Interviewer: The binder here is a nanobody, and the surface it covers mixes greasy patches with acidic side chains, spread over two helical stretches, an edge strand and the loops around them. It belongs to a Roadblock/LAMTOR2 domain-containing protein from Candidatus Lokiarchaeota. Both chains are numbered straight through from their first residue.

Target: MDIEQLIPEFNAFQQEFPDFDLFIILASDGEVLYSSNPEKVNPEETRSLMHAWLKRESACMFGQKRYPILSWEPLQFAARNVKGKDALVGTITQSSYYLLAHLKAGAELAPAIGAIQLNRKFWKLI

Starting nanobody: QVQLQESGGGLVQAGGSLRLSCATSTHLSSRYVMAWFRQAPGKEREFVAVLFLSTGVTDYANSVKNRFTISRDNAKNTVYLQMNSLKPEDTAVYYCAAGTRPTGIHYPDRYDNWGQGTQVTVSS

This is the structural model for those sequences.
Amino acid sequence: MDIEQLIPEFNAFQQEFPDFDLFIILASDGEVLYSSNPEKVNPEETRSLMHAWLKRESACMFGQKRYPILSWEPLQFAARNVKGKDALVGTITQSSYYLLAHLKAGAELAPAIGAIQLNRKFWKLI
Amino acid sequence: QVQLQESGGGLVQAGGSLRLSCATSTHLSSRYVMAWFRQAPGKEREFVAVLFLSTGVTDYANSVKNRFTISRDNAKNTVYLQMNSLKPEDTAVYYCAAGTRPTGIHYPDRYDNWGQGTQVTVSS
């Protein structure tokens, strides 16, 4: 994985899909390898989120908000904060990294579609 | 051992500009990543900006994006941080760092070489 080549790809992807406002790459052990906004990332929350995804828990916490999980699929993780109407989406990549992203409230992109777009773009890059 | 030396810190009014310099003791090969971090009193050292010497790719903390620019002058072995539209919350000791670890670039423990720091104080 080459972070310097990924940074422009995340920028271009966000321009194409402006509903996304945060990207996070986690190693298989939960280590935060990259974030487009490190100020919004708490490593303990991201480790707990991975656990909730893998163990198929009913919800995860992120940014001190609760997100009921809608899909635990390896290529289509999706969770939605009901109160704020924003979402978390994710996919495992070809090299077994966890790519997470946040969709703003009022996003046109459905969470499941957001996860599909992440996987299509980044499967081979990460 | 690579030595890093910051300069250019000082007192500046809100809305002003300042340019920090980080001189390196030797020419750094393209495998190095150069970064700026800052530390306000009572807080952890936090990421500000990064420059990949291999590609010239840069990245920024969101709190400084579009206001700060990291750059370098290969002829002078110097990395710069141009700071515009300064705010009181930018007040901190600014550190230059160099490392060769390509992941986790936002975390101080990924950098093996550090300057002594230079104080930037932004008055309201």

Which residues matter at the outset?

Designer: On the target, Ile3, Ile7, Pro8, Leu33 and Pro38 offer greasy contact, while Asp2, Glu4, Glu31 and Glu39 bring negative charge. The binder's CDR2 lies over the first helix, with Phe52 against Ile3, Glu4 and Ile7. Its CDR3 runs along the strand, where Gly104 pairs backbone to backbone with Leu33. Binder Arg110 forms a salt bridge with target Glu31. All of this, structures and binding effects alike, is calculated; none of it is measured. The starting design is the first running best.

Interviewer: Take D59F and G104T together, in CDR2 and CDR3. What happens?

Designer: The pair is predicted to weaken binding by a large margin, so the running best stays. Before the changes, binder Asp59 touches target Ile7 and hydrogen-bonds to Tyr34, and Gly104 holds its backbone pairing with Leu33. The model places neither new side chain reliably, so the contacts don't explain the drop, and the two changes can't be separated.

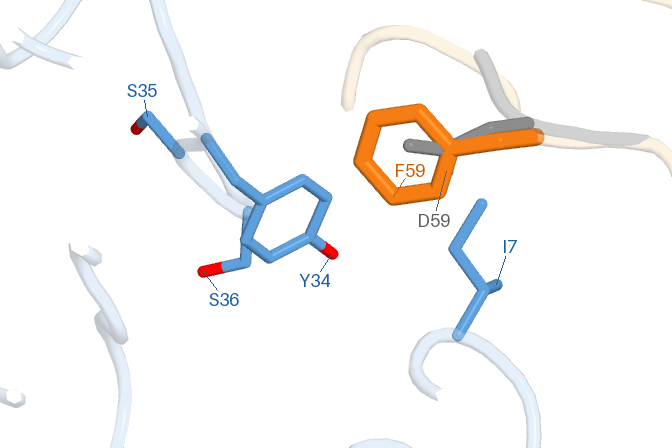
Close-up of D59F: old side chain gray, new one orange, target residues Ile7, Tyr34, Ser35 and Ser36 blue. Only one of the repeated predictions is pictured each time, with dashes for its possible hydrogen bonds; the text follows the consensus of the predictions, so the two can differ.

Interviewer: And F52Y, a single change in CDR2?

Designer: It comes out behind in the prediction and is dropped. Binder Phe52 sits against target Ile3, Glu4 and Ile7. Tyrosine keeps the ring but adds a polar hydroxyl, which probably suits the two isoleucines less well. That is only an inference, as the tyrosine's position is uncertain.

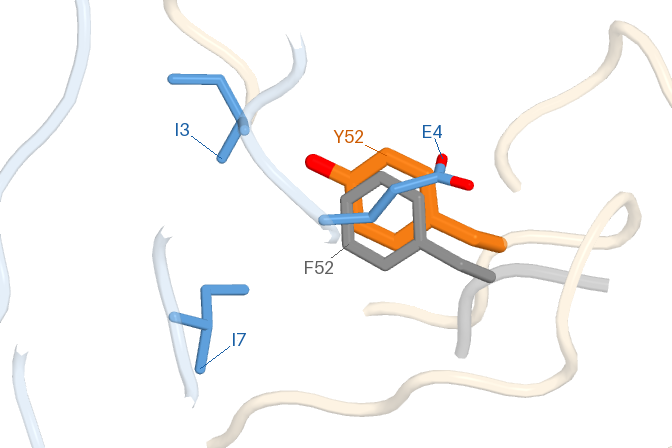
Close-up of F52Y, with target residues Ile3, Glu4 and Ile7.

Interviewer: Next is P102R, in CDR3.

Designer: This one ranks better and becomes the running best. Binder Pro102 has only a marginal contact with target Ile3; Arg102 forms a salt bridge with Glu4. Opposite charges meeting is the likely reason. Nearby, the side chain of binder His106 also gains a hydrogen bond to the backbone of target Ser35.

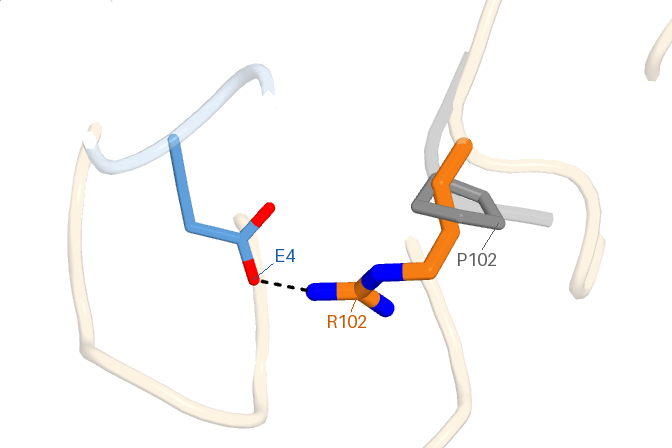
Close-up of P102R, with target residue Glu4.

Interviewer: With Arg102 in place, what do F52R and D59S do together?

Designer: They are expected to make a much weaker binder, and the running best is unchanged. Phe52 gives up its aromatic ring and Asp59 its charge, but neither replacement has a dependable position in the model. Arginine is a poor match for target Ile3 and Ile7, which may contribute; the share of each change is unknown.

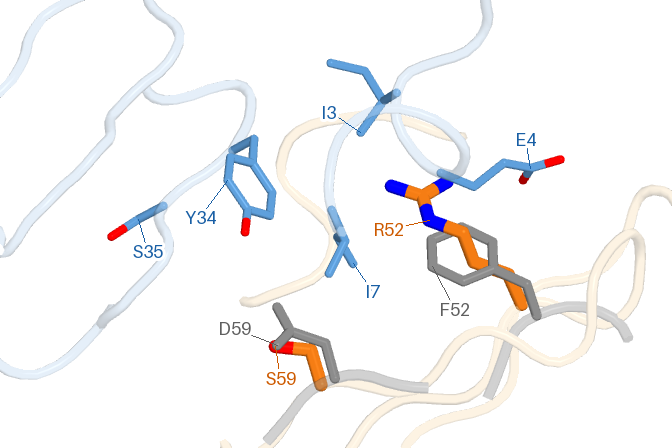
Close-up of F52R and D59S, with target residues Ile3, Glu4, Ile7, Tyr34 and Ser35.

Interviewer: What about D59E, which keeps the charge?

Designer: It is predicted to impair binding, and it isn't kept. Glu59 still touches target Ile7 and hydrogen-bonds to Tyr34, and even adds packing on Tyr34. The losses appear around it: binder Phe47 leaves Pro38, Thr55 leaves Glu4 and Asn62 leaves Asn37. Perhaps the longer side chain is harder to accommodate.

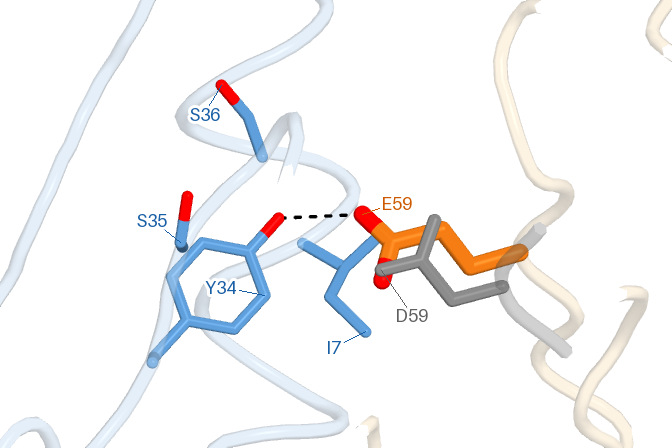
Close-up of D59E, with target residues Ile7, Tyr34, Ser35 and Ser36.

Interviewer: Y107R puts a positive charge in CDR3, near an acid. Does it help?

Designer: No, it ranks worse, so Tyr107 stays. The binder's tyrosine rests on target Val32 and Pro43. Arg107 gains a salt bridge with Glu31 but gives up that packing, and the new charge apparently doesn't make up for the lost greasy contact.

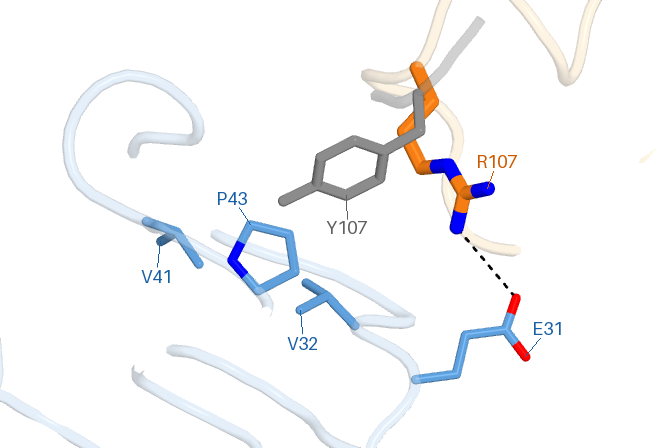
Close-up of Y107R, with target residues Glu31, Val32, Val41 and Pro43.

Interviewer: Now T103V with Y107L, both in CDR3.

Designer: Binding is predicted to weaken greatly, and neither change is carried forward. Val103 still packs against target Leu33, as Thr103 does. Leu107 keeps only a slight contact with Val32 and none with Pro43, consistent with losing a large aromatic ring. Still, the pair doesn't show how much each change costs.

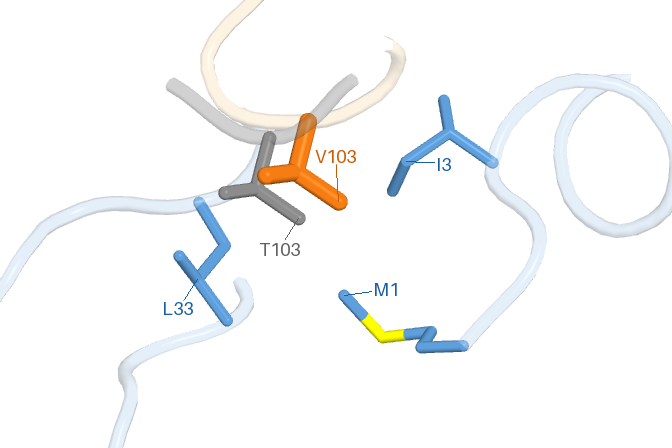
Close-up of T103V, with target residues Met1, Ile3 and Leu33.

Interviewer: V57I, in CDR2?

Designer: It comes out level with the running best, which therefore stays. Binder Val57 lies on target Glu4 and Ile7; Ile57 keeps both and reaches Pro8. The side chains are alike in character, so the extra contact seems to add little.

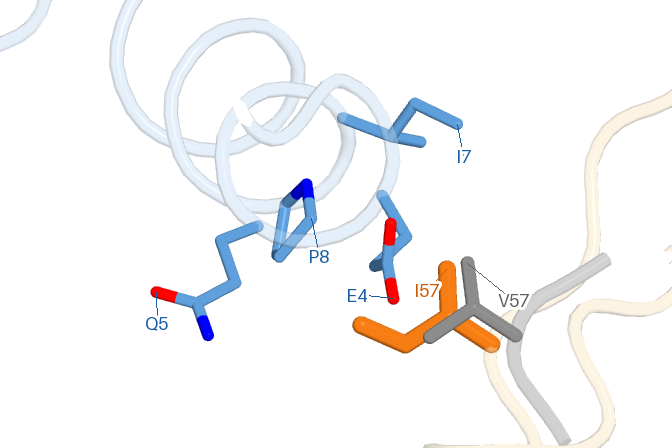
Close-up of V57I, with target residues Glu4, Gln5, Ile7 and Pro8.

Interviewer: T55K, also in CDR2?

Designer: It is predicted to improve binding and is the new running best. Thr55 already packs against target Glu4. Lys55 keeps that contact and adds a hydrogen bond from its backbone to Glu4, as does neighbouring Gly56, while binder Arg102 picks up a salt bridge with Asp2. A positive side chain beside acids is a reasonable explanation, although no salt bridge from the lysine itself appears.

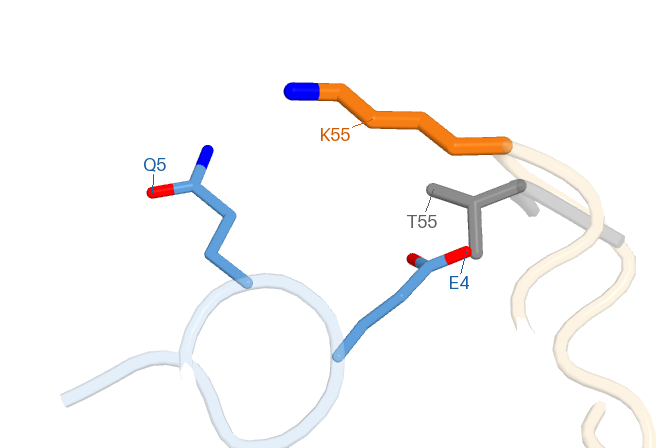
Close-up of T55K, with target residues Glu4 and Gln5.

Interviewer: S54R and Y107L, then, on top of Lys55?

Designer: The design falls far behind in the prediction and is set aside. Binder Ser54 trades a hydrogen bond to target Glu4 for Arg54's salt bridges with Asp2 and Glu4. Leu107, meanwhile, has little left of Tyr107's contact with Val32. The lost ring may outweigh the added charge, but the pair can't prove it.

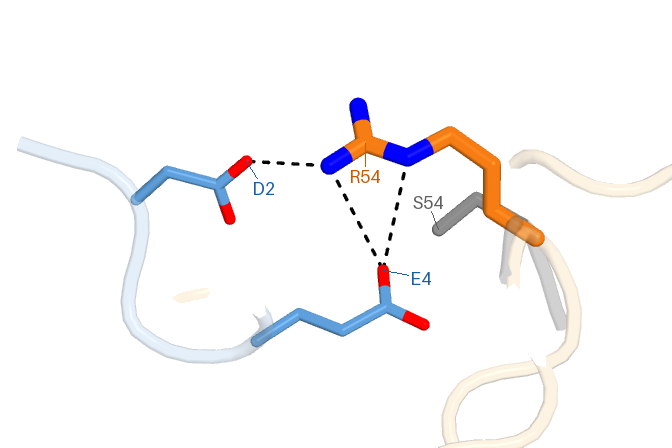
Close-up of S54R, with target residues Asp2 and Glu4.

Interviewer: Does V57I behave differently now that Lys55 is present?

Designer: It is again predicted to make essentially no difference, and Val57 remains. Either residue keeps a backbone hydrogen bond to target Glu4 and packs on Glu4 and Ile7; isoleucine again adds Pro8. Swapping one greasy side chain for a slightly larger one looks neutral here.

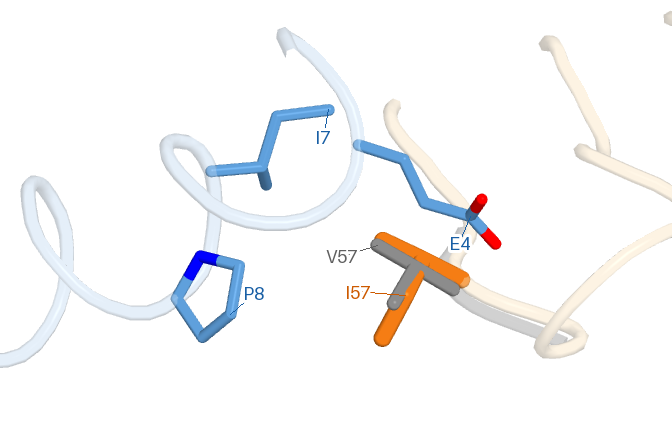
Close-up of V57I beside Lys55, with target residues Glu4, Ile7 and Pro8.

Interviewer: What if position 57 is charged instead: V57R, together with I105V in CDR3?

Designer: That is expected to be a far weaker binder, so both changes are discarded. Arg57 keeps its backbone bond to target Glu4 and touches Pro8, but loses Ile7. Val105 loses a marginal contact with Ile3, and binder Asp59 loses its hydrogen bond to Tyr34. A charged side chain probably fits poorly beside Ile7, though I105V may share the blame.

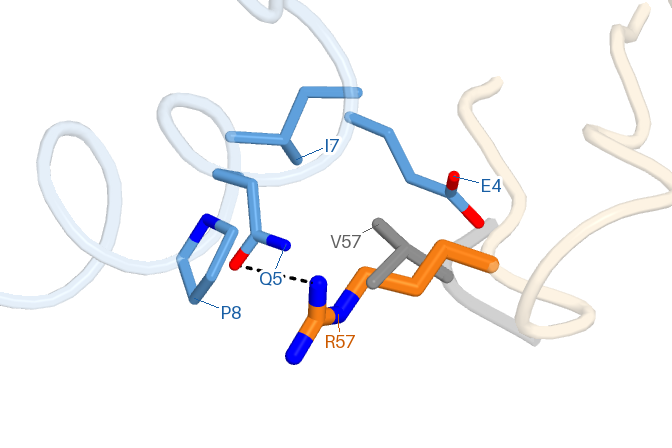
Close-up of V57R, with target residues Glu4, Gln5, Ile7 and Pro8.

Interviewer: D59R reverses the charge in CDR2. How does it do?

Designer: It ranks much worse, and Asp59 is retained. The aspartate touches target Ile7 and hydrogen-bonds to Tyr34. Arginine is larger and oppositely charged, so a poor fit is plausible, but its position is too uncertain for the contacts to confirm that.

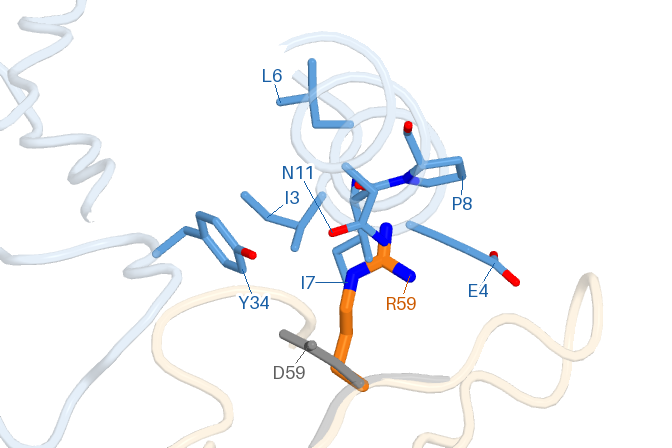
Close-up of D59R laid onto the earlier design's pose, with target residues Ile3, Glu4, Leu6, Ile7, Pro8, Asn11 and Tyr34.

Interviewer: H106T, in CDR3?

Designer: A large loss of binding is predicted, and the change is rejected. Binder His106 packs on target Tyr34, Ser35 and Pro38, and its side chain hydrogen-bonds to the backbone of Ser35. Thr106 keeps only Pro38. The smaller side chain, without a ring, likely can't cover the same ground.

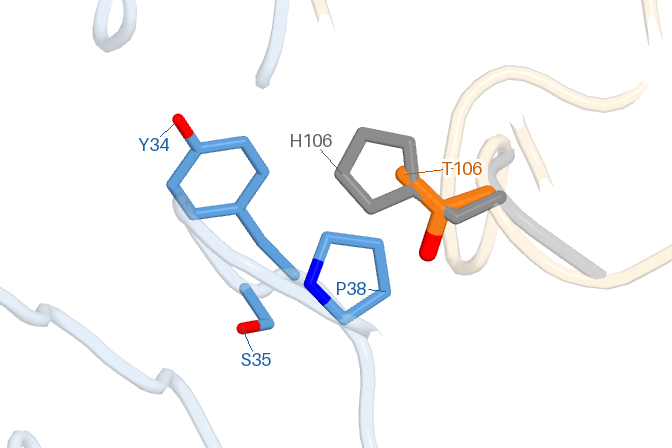
Close-up of H106T, with target residues Tyr34, Ser35 and Pro38.

Interviewer: F52H keeps a ring at position 52. Is that enough?

Designer: Not in the prediction, where it comes out far behind; Phe52 stays. Histidine is aromatic but more polar than phenylalanine, which probably suits target Ile3 and Ile7 badly. The model gives no reliable placement for it, so its contacts can't be compared.

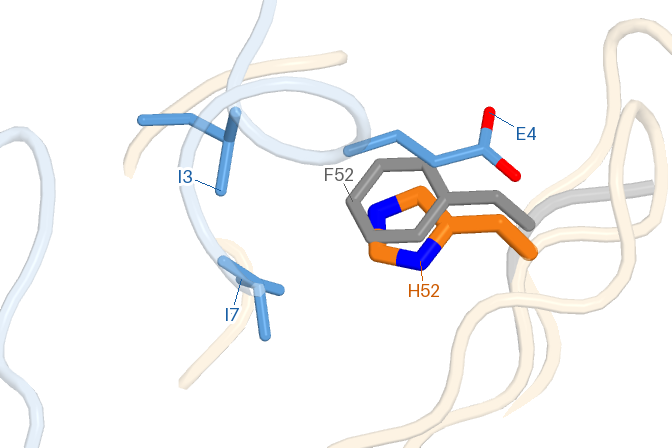
Close-up of F52H, with target residues Ile3, Glu4 and Ile7.

Interviewer: And Y107V, alone this time?

Designer: It is predicted to weaken binding, and the running best holds. Tyr107 packs on target Val32, whereas Val107 has no lasting contact with the target. Valine is greasy but small, so size seems to matter here.

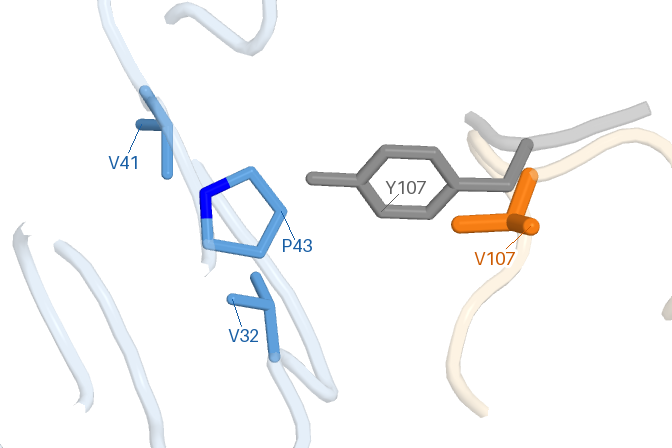
Close-up of Y107V, with target residues Val32, Val41 and Pro43.

Interviewer: V57I again, now joined by T103A in CDR3?

Designer: Together they rank better and become the running best. Ile57 adds target Pro8 as before. Ala103 stays on Leu33 and exchanges Ile3 for Met1. Elsewhere, binder Lys55 reaches Gln5, and Arg102 packs on Asp2 and pairs backbone to backbone with Ile3, while Asp59 loses its hydrogen bond to Tyr34. V57I alone is neutral on this same background, so the gain points to T103A or to the combination; a small, nonpolar side chain may suit this spot.

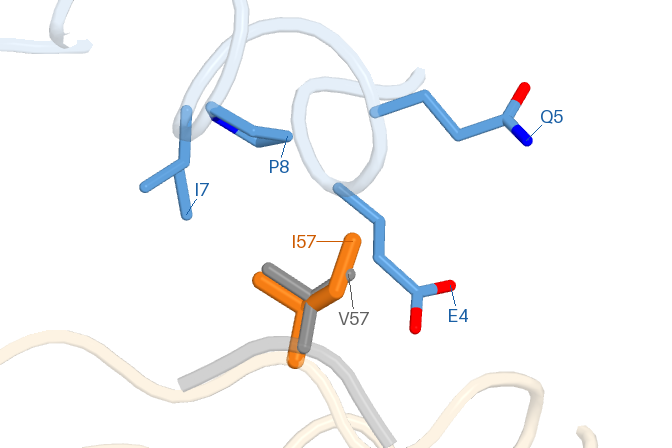
Close-up of V57I in the design that also carries T103A, with target residues Glu4, Gln5, Ile7 and Pro8.

Interviewer: Where does that leave the overall best?

Designer: It is this design, carrying P102R, T55K, V57I and T103A, and it is predicted to bind far better than the start.

Final nanobody: QVQLQESGGGLVQAGGSLRLSCATSTHLSSRYVMAWFRQAPGKEREFVAVLFLSKGITDYANSVKNRFTISRDNAKNTVYLQMNSLKPEDTAVYYCAAGTRRAGIHYPDRYDNWGQGTQVTVSS

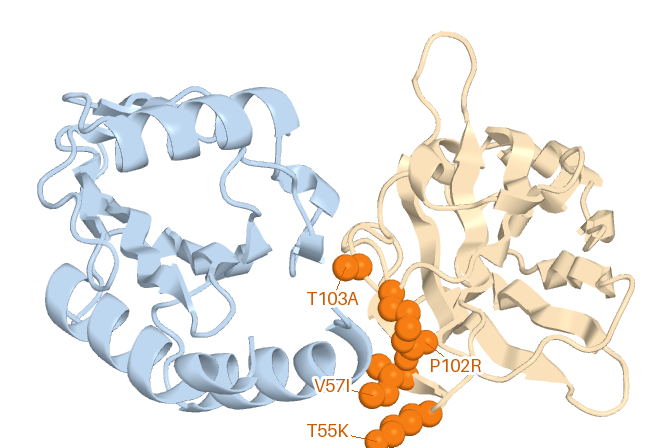
The whole final complex, target pale blue and binder pale orange, with the side chains that differ from the start as orange spheres.

Interviewer: So what does this target want from a binder?

Designer: The predictions favor a greasy core with positive charge placed beside the acids. At binder position 52, keep phenylalanine against target Ile3 and Ile7: tyrosine and histidine both fall behind, as does arginine in a pair. Position 57 accepts valine or isoleucine equally; arginine there looks poor, though it was tried only alongside I105V.

Positive side chains pay off at 102 and 55, close to target Asp2 and Glu4. They are no cure-all: arginine at 107 gains a salt bridge and still ranks worse, and arginine at 59 does much worse.

Position 107 wants tyrosine's broad ring over Val32 and Pro43, since valine and arginine each lose ground, and both designs with leucine do too. Position 106 wants histidine, not threonine, against Tyr34, Ser35 and Pro38. At 59, keep aspartate: no replacement helps, even glutamate, which preserves its direct contacts. Its hydrogen bond to Tyr34 can't be the whole reason, because the best design lacks it.

Some advice is more tentative. A small residue at 103 looks favorable, but alanine was tested only with V57I. Gly104 is worth keeping for its backbone pairing with Leu33, although its one replacement came with D59F. Arg110, bridging to Glu31, and Ser63, bonded to Glu39, also belong to the predicted interface, but neither was varied, so their importance remains open.